# An antibody Fv against a Deinococcus DUF402 protein

The antibody covers a mixed surface on its target, a DUF402 domain-containing protein from Deinococcus. The heavy chain (HC) lies along a strand bearing charged side chains, while the light chain (LC) covers a more hydrophobic patch. The two meet over a proline-containing target loop.

Target sequence: MIHPVRVHTLDVGAQSIQLDGGQVVRALTRVEATPYGLHYANDVPDHPHLTHVEAHLIPALDLVVSHFTDRPGSPHPSRFYLDMATITVKAEVWTIRDLYLDVVIRLDGQPFLHDADEYAAAVVEGHLTPDELSRAVLSAQRVVNGLFAHNNDLEAWLASLGIHLEWWRLSPAATMQR

Starting design: VH: QVQLQQSDAELVKPGASVKISCKASGYTNISYKIHWVKQKPEQGLEWIGYIDLENGNTKYNEKFKGKATLTADKSSSTAYMQLNSLTSEDSAVYFCKMIGFSYWGQGTTLTVSS VL: DIVMTQSQKFMSTSLGNRVSVTCKASQNIEFPVAWFQQKPGQSPKTLIYSVNIQSSGVPDRFTGSGSGTDFTLTINNVQSEDLAEYFCQQEFSLPWTFGGGTKLEIK

Folding the sequences together gives this model.
């Protein structure tokens, strides 16, 4: 049986993110409102494979773009995770509903759609509303088509939409160019 | 809640320079990009540029390069805008603002008069 | 530069009505559009950013919508304190530019 929709809550006022209904709470190390949504970071000092999380919330695209800083020798290094999610904002509280699908961009720049089996199971088990069913697939399609149209260059695709991602821990050469 | 406090109104002569401040207060881990906006009664609003209080990085509207210089003091969370070689065309209200927050700075009125 | 056009310079309405303020971009942009309210003698107040995200402290009756070239600020259940000028701004491409404004009057 697939888990229910995971819900994360980012509270700008409290400077925290509560993961999966509050099962894990992380203090934000940095947060910034952007023209397209929100940019945040937090440490994960007790995680076996990661040390740092940095992410952009992009509600208009139903998208979260994350960079994870791997510990040396991590078995699954990746450049970016693109999660299909609905993002709503009330006051300074951002609610993120993870819709199962993601696109992973590996170090070689190749994108891979992940968790289609989890998405399909979630549909069968009734975890998604009709709106969420549609938005998950449409967000994934938009990402895949955008990457395809821009030679798998995530930053170039997002820039064509007016979205200019900054990364506080990555150099511009590492995020923007070869 | 984030608040932006600007320096007081200025009356200056043509050819002078002026430095306007914008102090941000509120959250400790907020990254601040302070945007500057010019308003003249007849000409509406113009975006001048921004400065990132964390690292000092700037972006300018090309129209204001050479006219405006943006600086910051991270320890006091204060952004500064220096306006050079003032003319009557620089008489305006200057605002600072941040994205995502409702309130702008209260504005600094600059009057350039002989 | 991207020109933001607010073709209605003045609008008049009654308390409780629904009003739509429009803004048109000179080229296709997606959603980095913000809306500001400015009352006479006051600094502007950001109502909406990223097309439809309300800023903290903004009443729910202010909503934003649009895409491409056409963007709308909707004020539901207009109140007397909504007497103000309303501006749009694009944040898609530098330099970021503002619309010319729309003055809302309440009868």
């Amino acid at each position: 049986m697939i888990h229910p929709v995971r819900v994360h809550t980012l509270d700008v006022g409290a400077q925290s993110i509560q993961l999966d209904g509050g099962q894990v709470v992380r203090a934000l190390t940095r947060v910034e409102a952007t023209p397209y949504g929100l940019h945040y970071a937090n440490d994960v000092p007790d995680h076996p494979h990661l040390t740092h999380v940095e992410a952009h919330l992009i509600p208009a695209l139903d998208l979260v773009v994350s960079h994870f800083t791997d510990r040396p020798g991590s078995p699954h290094p990746s450049r970016f995770y693109l999660d299909m999610a609905t993002i709503t904002v009330k006051a300074e509280v951002w609610t993120i509903r993870d819709l199962y699908l993601d696109v992973v961009i590996r170090l070689d720049g190749q994108p891979f759609l992940h968790d289609a089996d989890e998405y399909a199971a979630a549909v069968v088990e009734g975890h998604l509303t009709p709106d969420e069913l549609s938005r998950a697939v449409l967000s994934a399609q938009r990402v895949v088509n955008g990457l395809f149209a821009h030679n798998n260059d995530l930053e170039a695709w997002l820039a064509s939409l007016g979205i200019h991602l900054e990364w506080w821990r990555l150099s511009p050469a590492a995020t923007m160019q070869r | 809640q984030v608040q932006l406090q600007q320096s007081d109104a200025e009356l200056v002569k043509p050819g002078a320079s002026v430095k306007i401040s914008c102090k941000a207060s509120g959250y400790t881990n907020i990254s601040y990009k302070i945007h500057w906006v010019k308003q003249k009664p007849e000409q509406g609003l113009e975006w001048i540029g921004y400065i990132d209080l964390e690292n000092g990085n700037t972006k300018y509207n090309e129209k204001f390069k050479g006219k405006a210089t943006l600086t910051a003091d991270k320890s006091s969370s204060t952004a500064y805008m220096q306006l050079n070689s003032l003319t009557s065309e620089d008489s305006a209200v200057y605002f600072c603002k941040m994205i995502g927050f409702s309130y702008w700075g209260q504005g600094t009125t600059l009057t350039v008069s002989s | 530069d991207i020109v933001m056009t607010q073709s209605q310079k003045f609008m008049s309405t009654s308390l409780g009505n629904r009003v739509s303020v429009t803004c048109k971009a000179s080229q296709n942009i997606e959603f980095p559009v913000a809306w500001f309210q400015q009352k006479p003698g006051q600094s502007p107040k950001t109502l909406i950013y990223s097309v439809n995200i309300q800023s903290s402290g903004v009443p729910d009756r202010f909503t934003g919508s649009g895409s491409g070239t056409d963007f709308t600020l909707t004020i539901n259940n207009v109140q007397s304190e909504d007497l103000a000028e309303y501006f749009c701004q694009q944040e898609f491409s530098l330099p970021w530019t503002f619309g010319g404004g729309t003055k809302l009057e309440i009868k």

The structures and binding effects here are a prediction model's plausible estimates, and none has been measured. Residues are numbered sequentially along each chain, without an antibody numbering scheme. Binder residues carry HC or LC, and all others belong to the target. Each variant is built on, and compared with, the best design so far.

## The heavy chain loops and the rim of the site

The first variant pairs HC N29I in CDR-H1 with HC G100N in CDR-H3, and it ranks worse. HC N29 hydrogen-bonds to target Q15 and the backbones of L28 and V31, whereas isoleucine finds no steady contact. HC N100 rests against A33, which the glycine only grazes. Nearby, HC S31 loses its backbone bond to V31, and both it and HC K33 stop packing against E32. CDR-H1 appears to loosen, but either mutation could be responsible. Both are dropped.

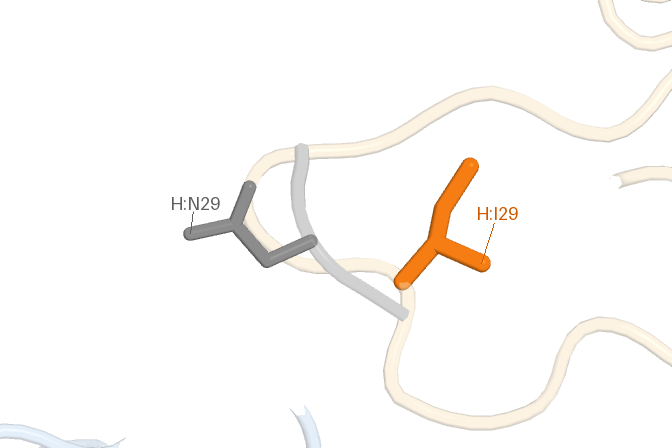
HC N29I is shown with the old binder laid onto the new pose, old side chain gray and new one orange; target residues, blue in other close-ups, are too distant to draw. In every panel, a dashed line is a polar contact in that particular model; the discussion ignores those that don't recur across predictions.

HC E54D, in CDR-H2, leaves predicted binding about the same. The glutamate lies against target R30, and the shorter aspartate keeps that contact while adding a salt bridge. Surface ion pairs often gain little because both charges must give up water, which may apply here. The glutamate stays.

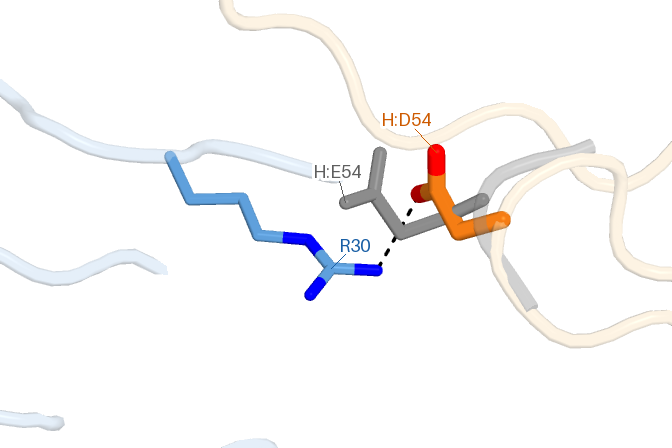
HC E54D is shown beside target R30.

With HC E54P and the CDR-L1 mutation LC E30W together, the ranking hardly moves. Proline still touches target R30, and tryptophan meets L161 as the glutamate does. HC N29 loses its backbone bond to V31, and HC S31 no longer packs against R30 or E32. Neither replaced acid seems essential, and the large ring finds no additional partner. The pair is not kept.

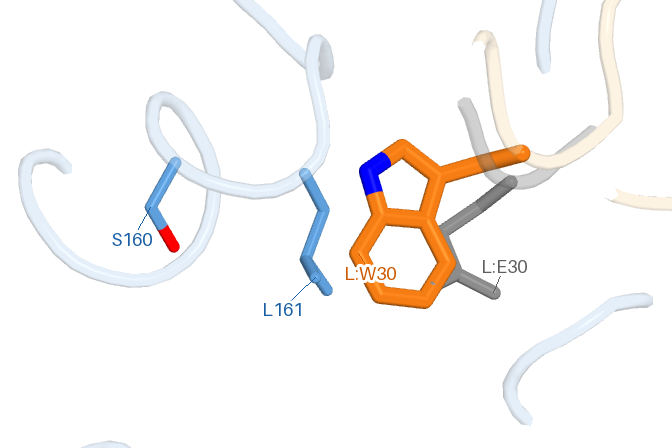
LC E30W is shown with target S160 and L161.

Combining HC S31L in CDR-H1 with LC S56D in CDR-L2 makes predicted binding far weaker. HC S31 hydrogen-bonds to target R30 and the V31 backbone and fits against R30 and E32; leucine only leans on V31. Its neighbours HC I30 and HC Y32 pick up contacts, but HC N29 loses its bond to V31.

On the other chain, LC D56 adds contact with A91 but places a negative charge beside E92, and LC I53 parts from W94. Disturbed strand pairing and charge repulsion are both plausible causes, and this variant cannot separate them. The starting design remains the best so far.

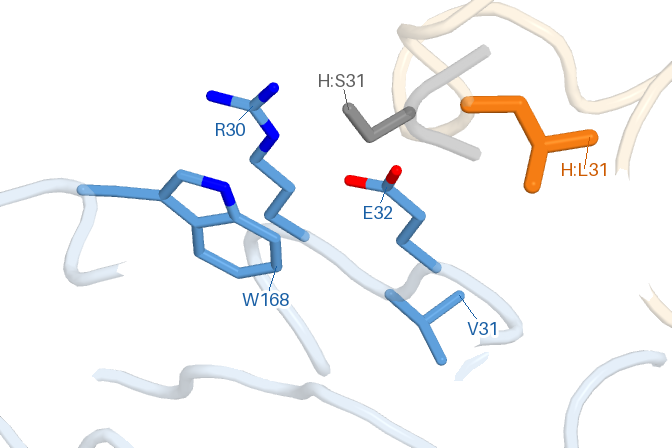
HC S31L is shown among target R30, V31, E32 and W168.

## The light chain around target P35

LC S55A in CDR-L2 and LC E91Q in CDR-L3 are together predicted to strengthen binding. The contacts do not explain why: LC position 55 has no steady target partner before or after, and LC position 91 sits against P35 either way. Removing a charge beside a nonpolar ring could help, as could a subtle shift in CDR-L2, but neither mutation can take the credit alone. Both are carried forward.

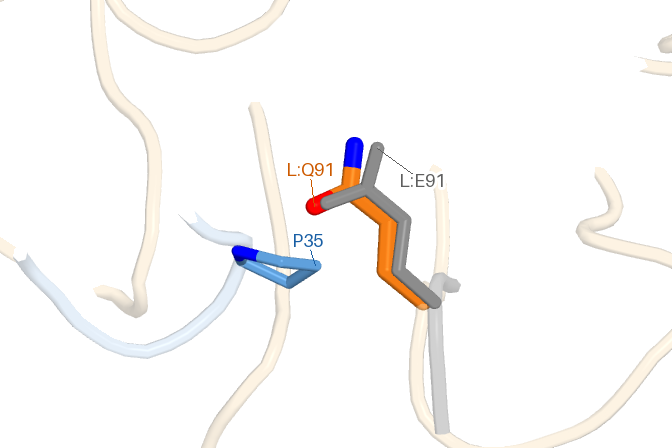
LC E91Q is shown next to target P35.

With LC P32L in CDR-L1, computed binding goes up sharply. The original proline only brushes target P35 and L161, while leucine packs against P35, Y36 and G162. Its longer hydrophobic side chain probably fills space between two target loops, covering nonpolar surface without burying a polar group. Replacing proline may also free the backbone. This mutation joins the best design so far.

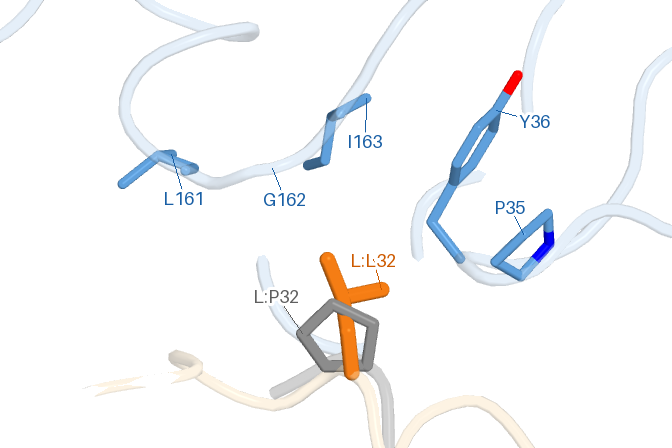
LC P32L is shown with target P35, Y36, L161, G162 and I163.

## CDR-H1 along the target strand

HC N29L has little effect on predicted binding. In the current design, the asparagine touches target T29 and bonds to the backbones of L28 and V31. Leucine holds none of these contacts, but HC I30 gains packing against Q15 and R30, and HC K33 gains a backbone hydrogen bond with E32. The loop may be trading one set of contacts for another. The asparagine is retained.

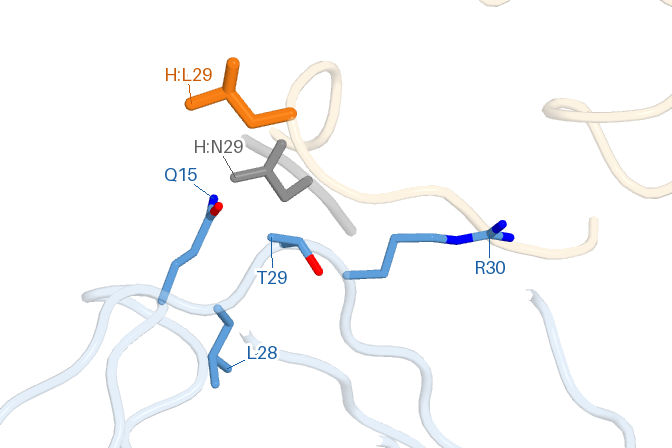
HC N29L is shown with target Q15, L28, T29 and R30.

HC N29I, now on its own, ranks about the same as the best design so far. Isoleucine gives up the asparagine's hydrogen bonds and merely skims Q15 and L28 through R30. HC I30 also leaves V31, and HC E54 leaves R30, so these contacts appear dispensable here. This casts some suspicion on HC G100N in the first variant, although the light chain has changed since then. The mutation is set aside.

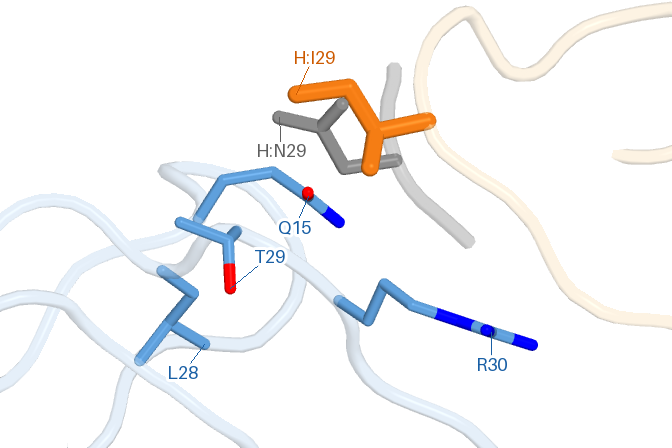
HC N29I is shown with target Q15, L28, T29 and R30.

HC Y27N is expected neither to help nor to hurt. The tyrosine lies across target V12, G13 and E92 and hydrogen-bonds to E92, while the smaller asparagine scarcely reaches G13 and Q15. An aromatic ring can thus look well placed and still seem to contribute little. The design keeps its tyrosine.

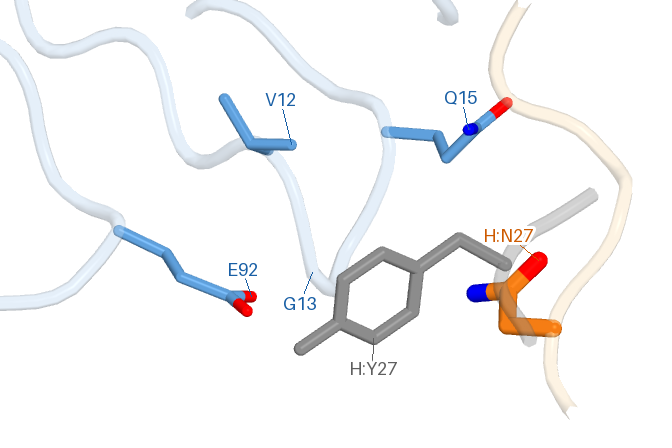
HC Y27N is shown near target V12, G13, Q15 and E92.

## CDR-L1 and the CDR3 loops

When LC F31N and LC L32I are made together in CDR-L1, computed binding drops steeply. The phenylalanine nestles among target Y36, A60, L61 and I163, a hydrophobic cluster with which the small, polar asparagine makes no lasting contact. Isoleucine, which branches closer to the backbone than leucine, keeps P35 but loses Y36 and G162. Contacts in CDR-H1 shift a little as well. Lost hydrophobic packing is the likely cause, though each mutation's share is unknown. Neither is kept.

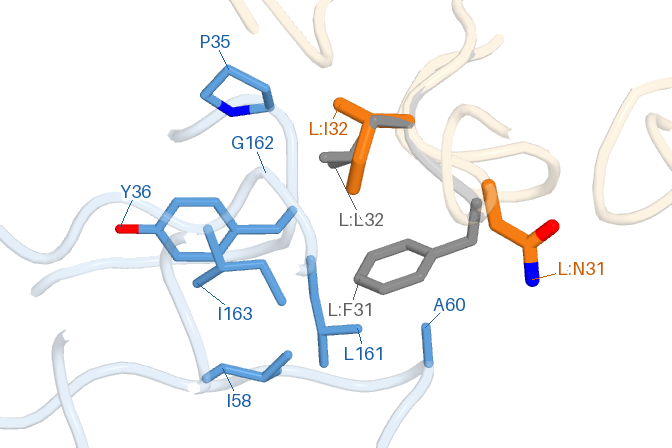
LC F31N and LC L32I are shown with target P35, Y36, I58, A60, L161, G162 and I163.

LC Q91E restores the starting glutamate, and predicted binding is essentially unchanged. Both side chains rest on target P35, so a neutral residue is not required here once LC L32 is present. The earlier gain may owe something to LC S55A, or the leucine may have reduced the importance of this position. The glutamine stays.

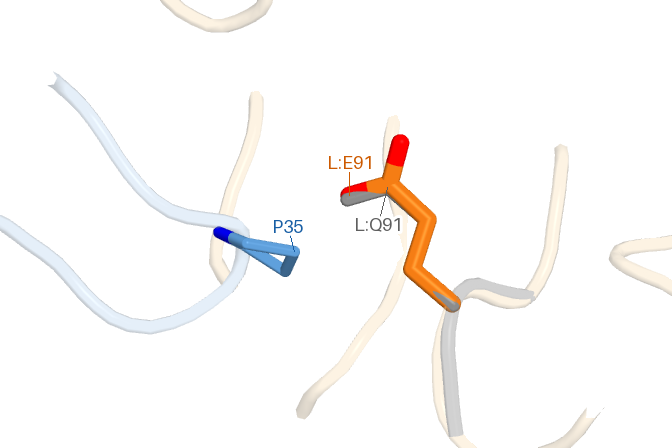
LC Q91E is shown next to target P35.

HC I99Y, in CDR-H3, ranks level with the best design so far. Isoleucine and tyrosine both cover target A33, T34 and P35. The site apparently accepts either an aliphatic or an aromatic surface, and the added hydroxyl finds no hydrogen-bond partner on the target. Isoleucine is retained.

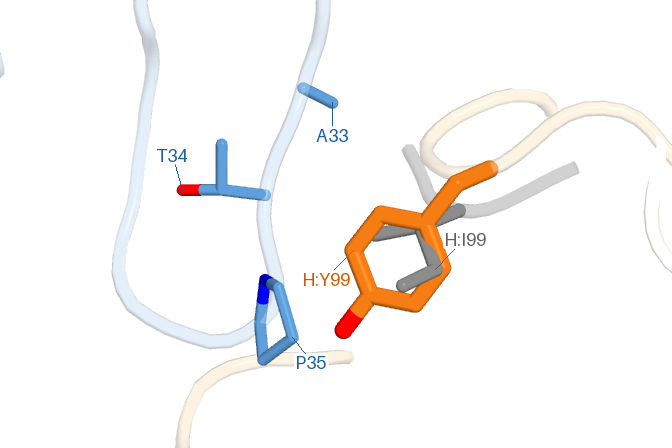
HC I99Y is shown against target A33, T34 and P35.

## The polar flanks of the interface

LC S56N, in CDR-L2, makes no appreciable difference to computed binding. Like serine, asparagine touches and hydrogen-bonds to target E92; elsewhere, HC I30 loses contact with V31. Asparagine resembles aspartate in size, so its tolerance fits the idea that charge is a liability in LC S56D, without proving it. The serine remains.

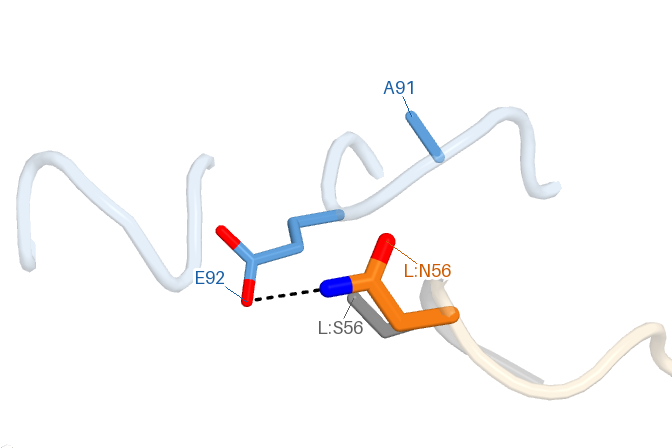
LC S56N is shown with target A91 and E92.

Pairing HC Y50F in CDR-H2 with the framework mutation LC Y49R leaves the ranking much as it is. HC F50 loses the tyrosine's faint contact with target E166. LC R49 exchanges packing against T34 for hydrogen bonds to the backbones of T34 and G37, while LC S56 gains contact with A91 and loses its bond to E92. These gains and losses may cancel, and the pair is not adopted.

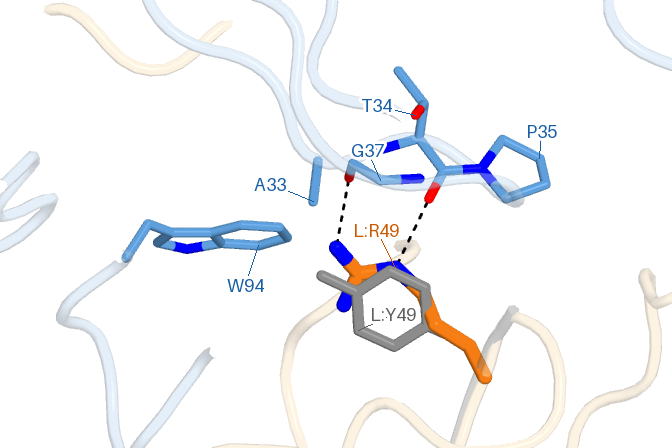
LC Y49R is shown with target A33, T34, P35, G37 and W94.

With HC N29I and HC Y32N, both in CDR-H1, predicted binding holds steady. Isoleucine touches target Q15 in place of the asparagine's contacts with L28, T29 and V31. HC position 32 has no stable partner as either tyrosine or asparagine. These positions appear permissive in this design, and neither mutation is carried forward.

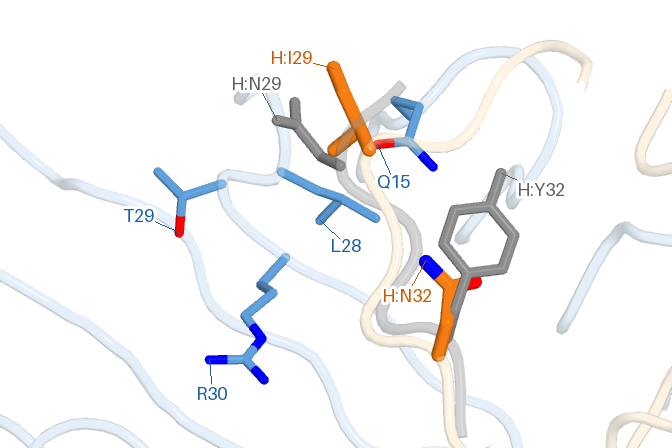
HC N29I and HC Y32N are shown with target Q15, L28, T29 and R30.

## The interface as a whole

The best design overall carries LC P32L, LC S55A and LC E91Q, with the heavy chain unchanged. It ranks far better than the start, and its interface is predicted with confidence.

Final design: VH: QVQLQQSDAELVKPGASVKISCKASGYTNISYKIHWVKQKPEQGLEWIGYIDLENGNTKYNEKFKGKATLTADKSSSTAYMQLNSLTSEDSAVYFCKMIGFSYWGQGTTLTVSS VL: DIVMTQSQKFMSTSLGNRVSVTCKASQNIEFLVAWFQQKPGQSPKTLIYSVNIQASGVPDRFTGSGSGTDFTLTINNVQSEDLAEYFCQQQFSLPWTFGGGTKLEIK

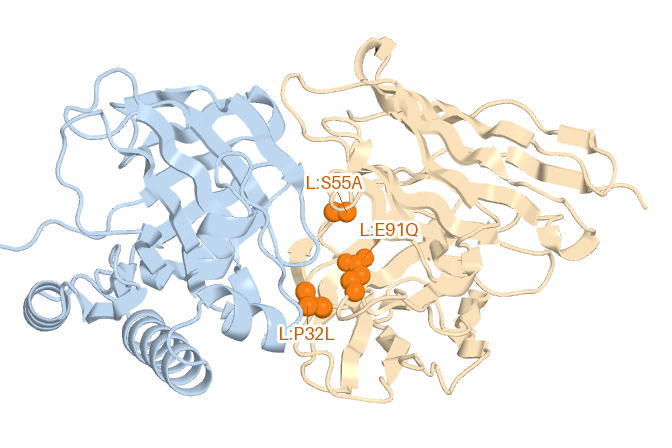
The final complex is shown with the target pale blue, the binder pale orange and the side chains that differ from the start as orange spheres.

Above all, the predictions favor hydrophobic coverage of target P35 and Y36 and the adjoining surface at A60, L61 and L161 through I163. Leucine at LC position 32 has the clearest support, and the aromatic LC F31 fills the patch beside it. LC F92, LC W96 and LC I53 add nonpolar contacts, though their importance is untested. HC position 99 accepts either isoleucine or tyrosine.

On the polar side, the favored design keeps a small hydrogen-bonding residue at HC position 31, a neutral hydrogen-bond donor at LC position 56, and the untested salt bridges from HC K33 to target E32 and E166. HC positions 27, 29 and 54 tolerate substitution but offer no predicted gain from the residues tried.

The predictions argue against stripping packing from LC positions 31 and 32 together, and against combining a bulky residue at HC position 31 with an acid beside target E92. Less strongly, they disfavor pairing HC N29I with HC G100N. On this surface, they reward a closer nonpolar fit around P35 and Y36 more than an extra salt bridge or hydrogen bond.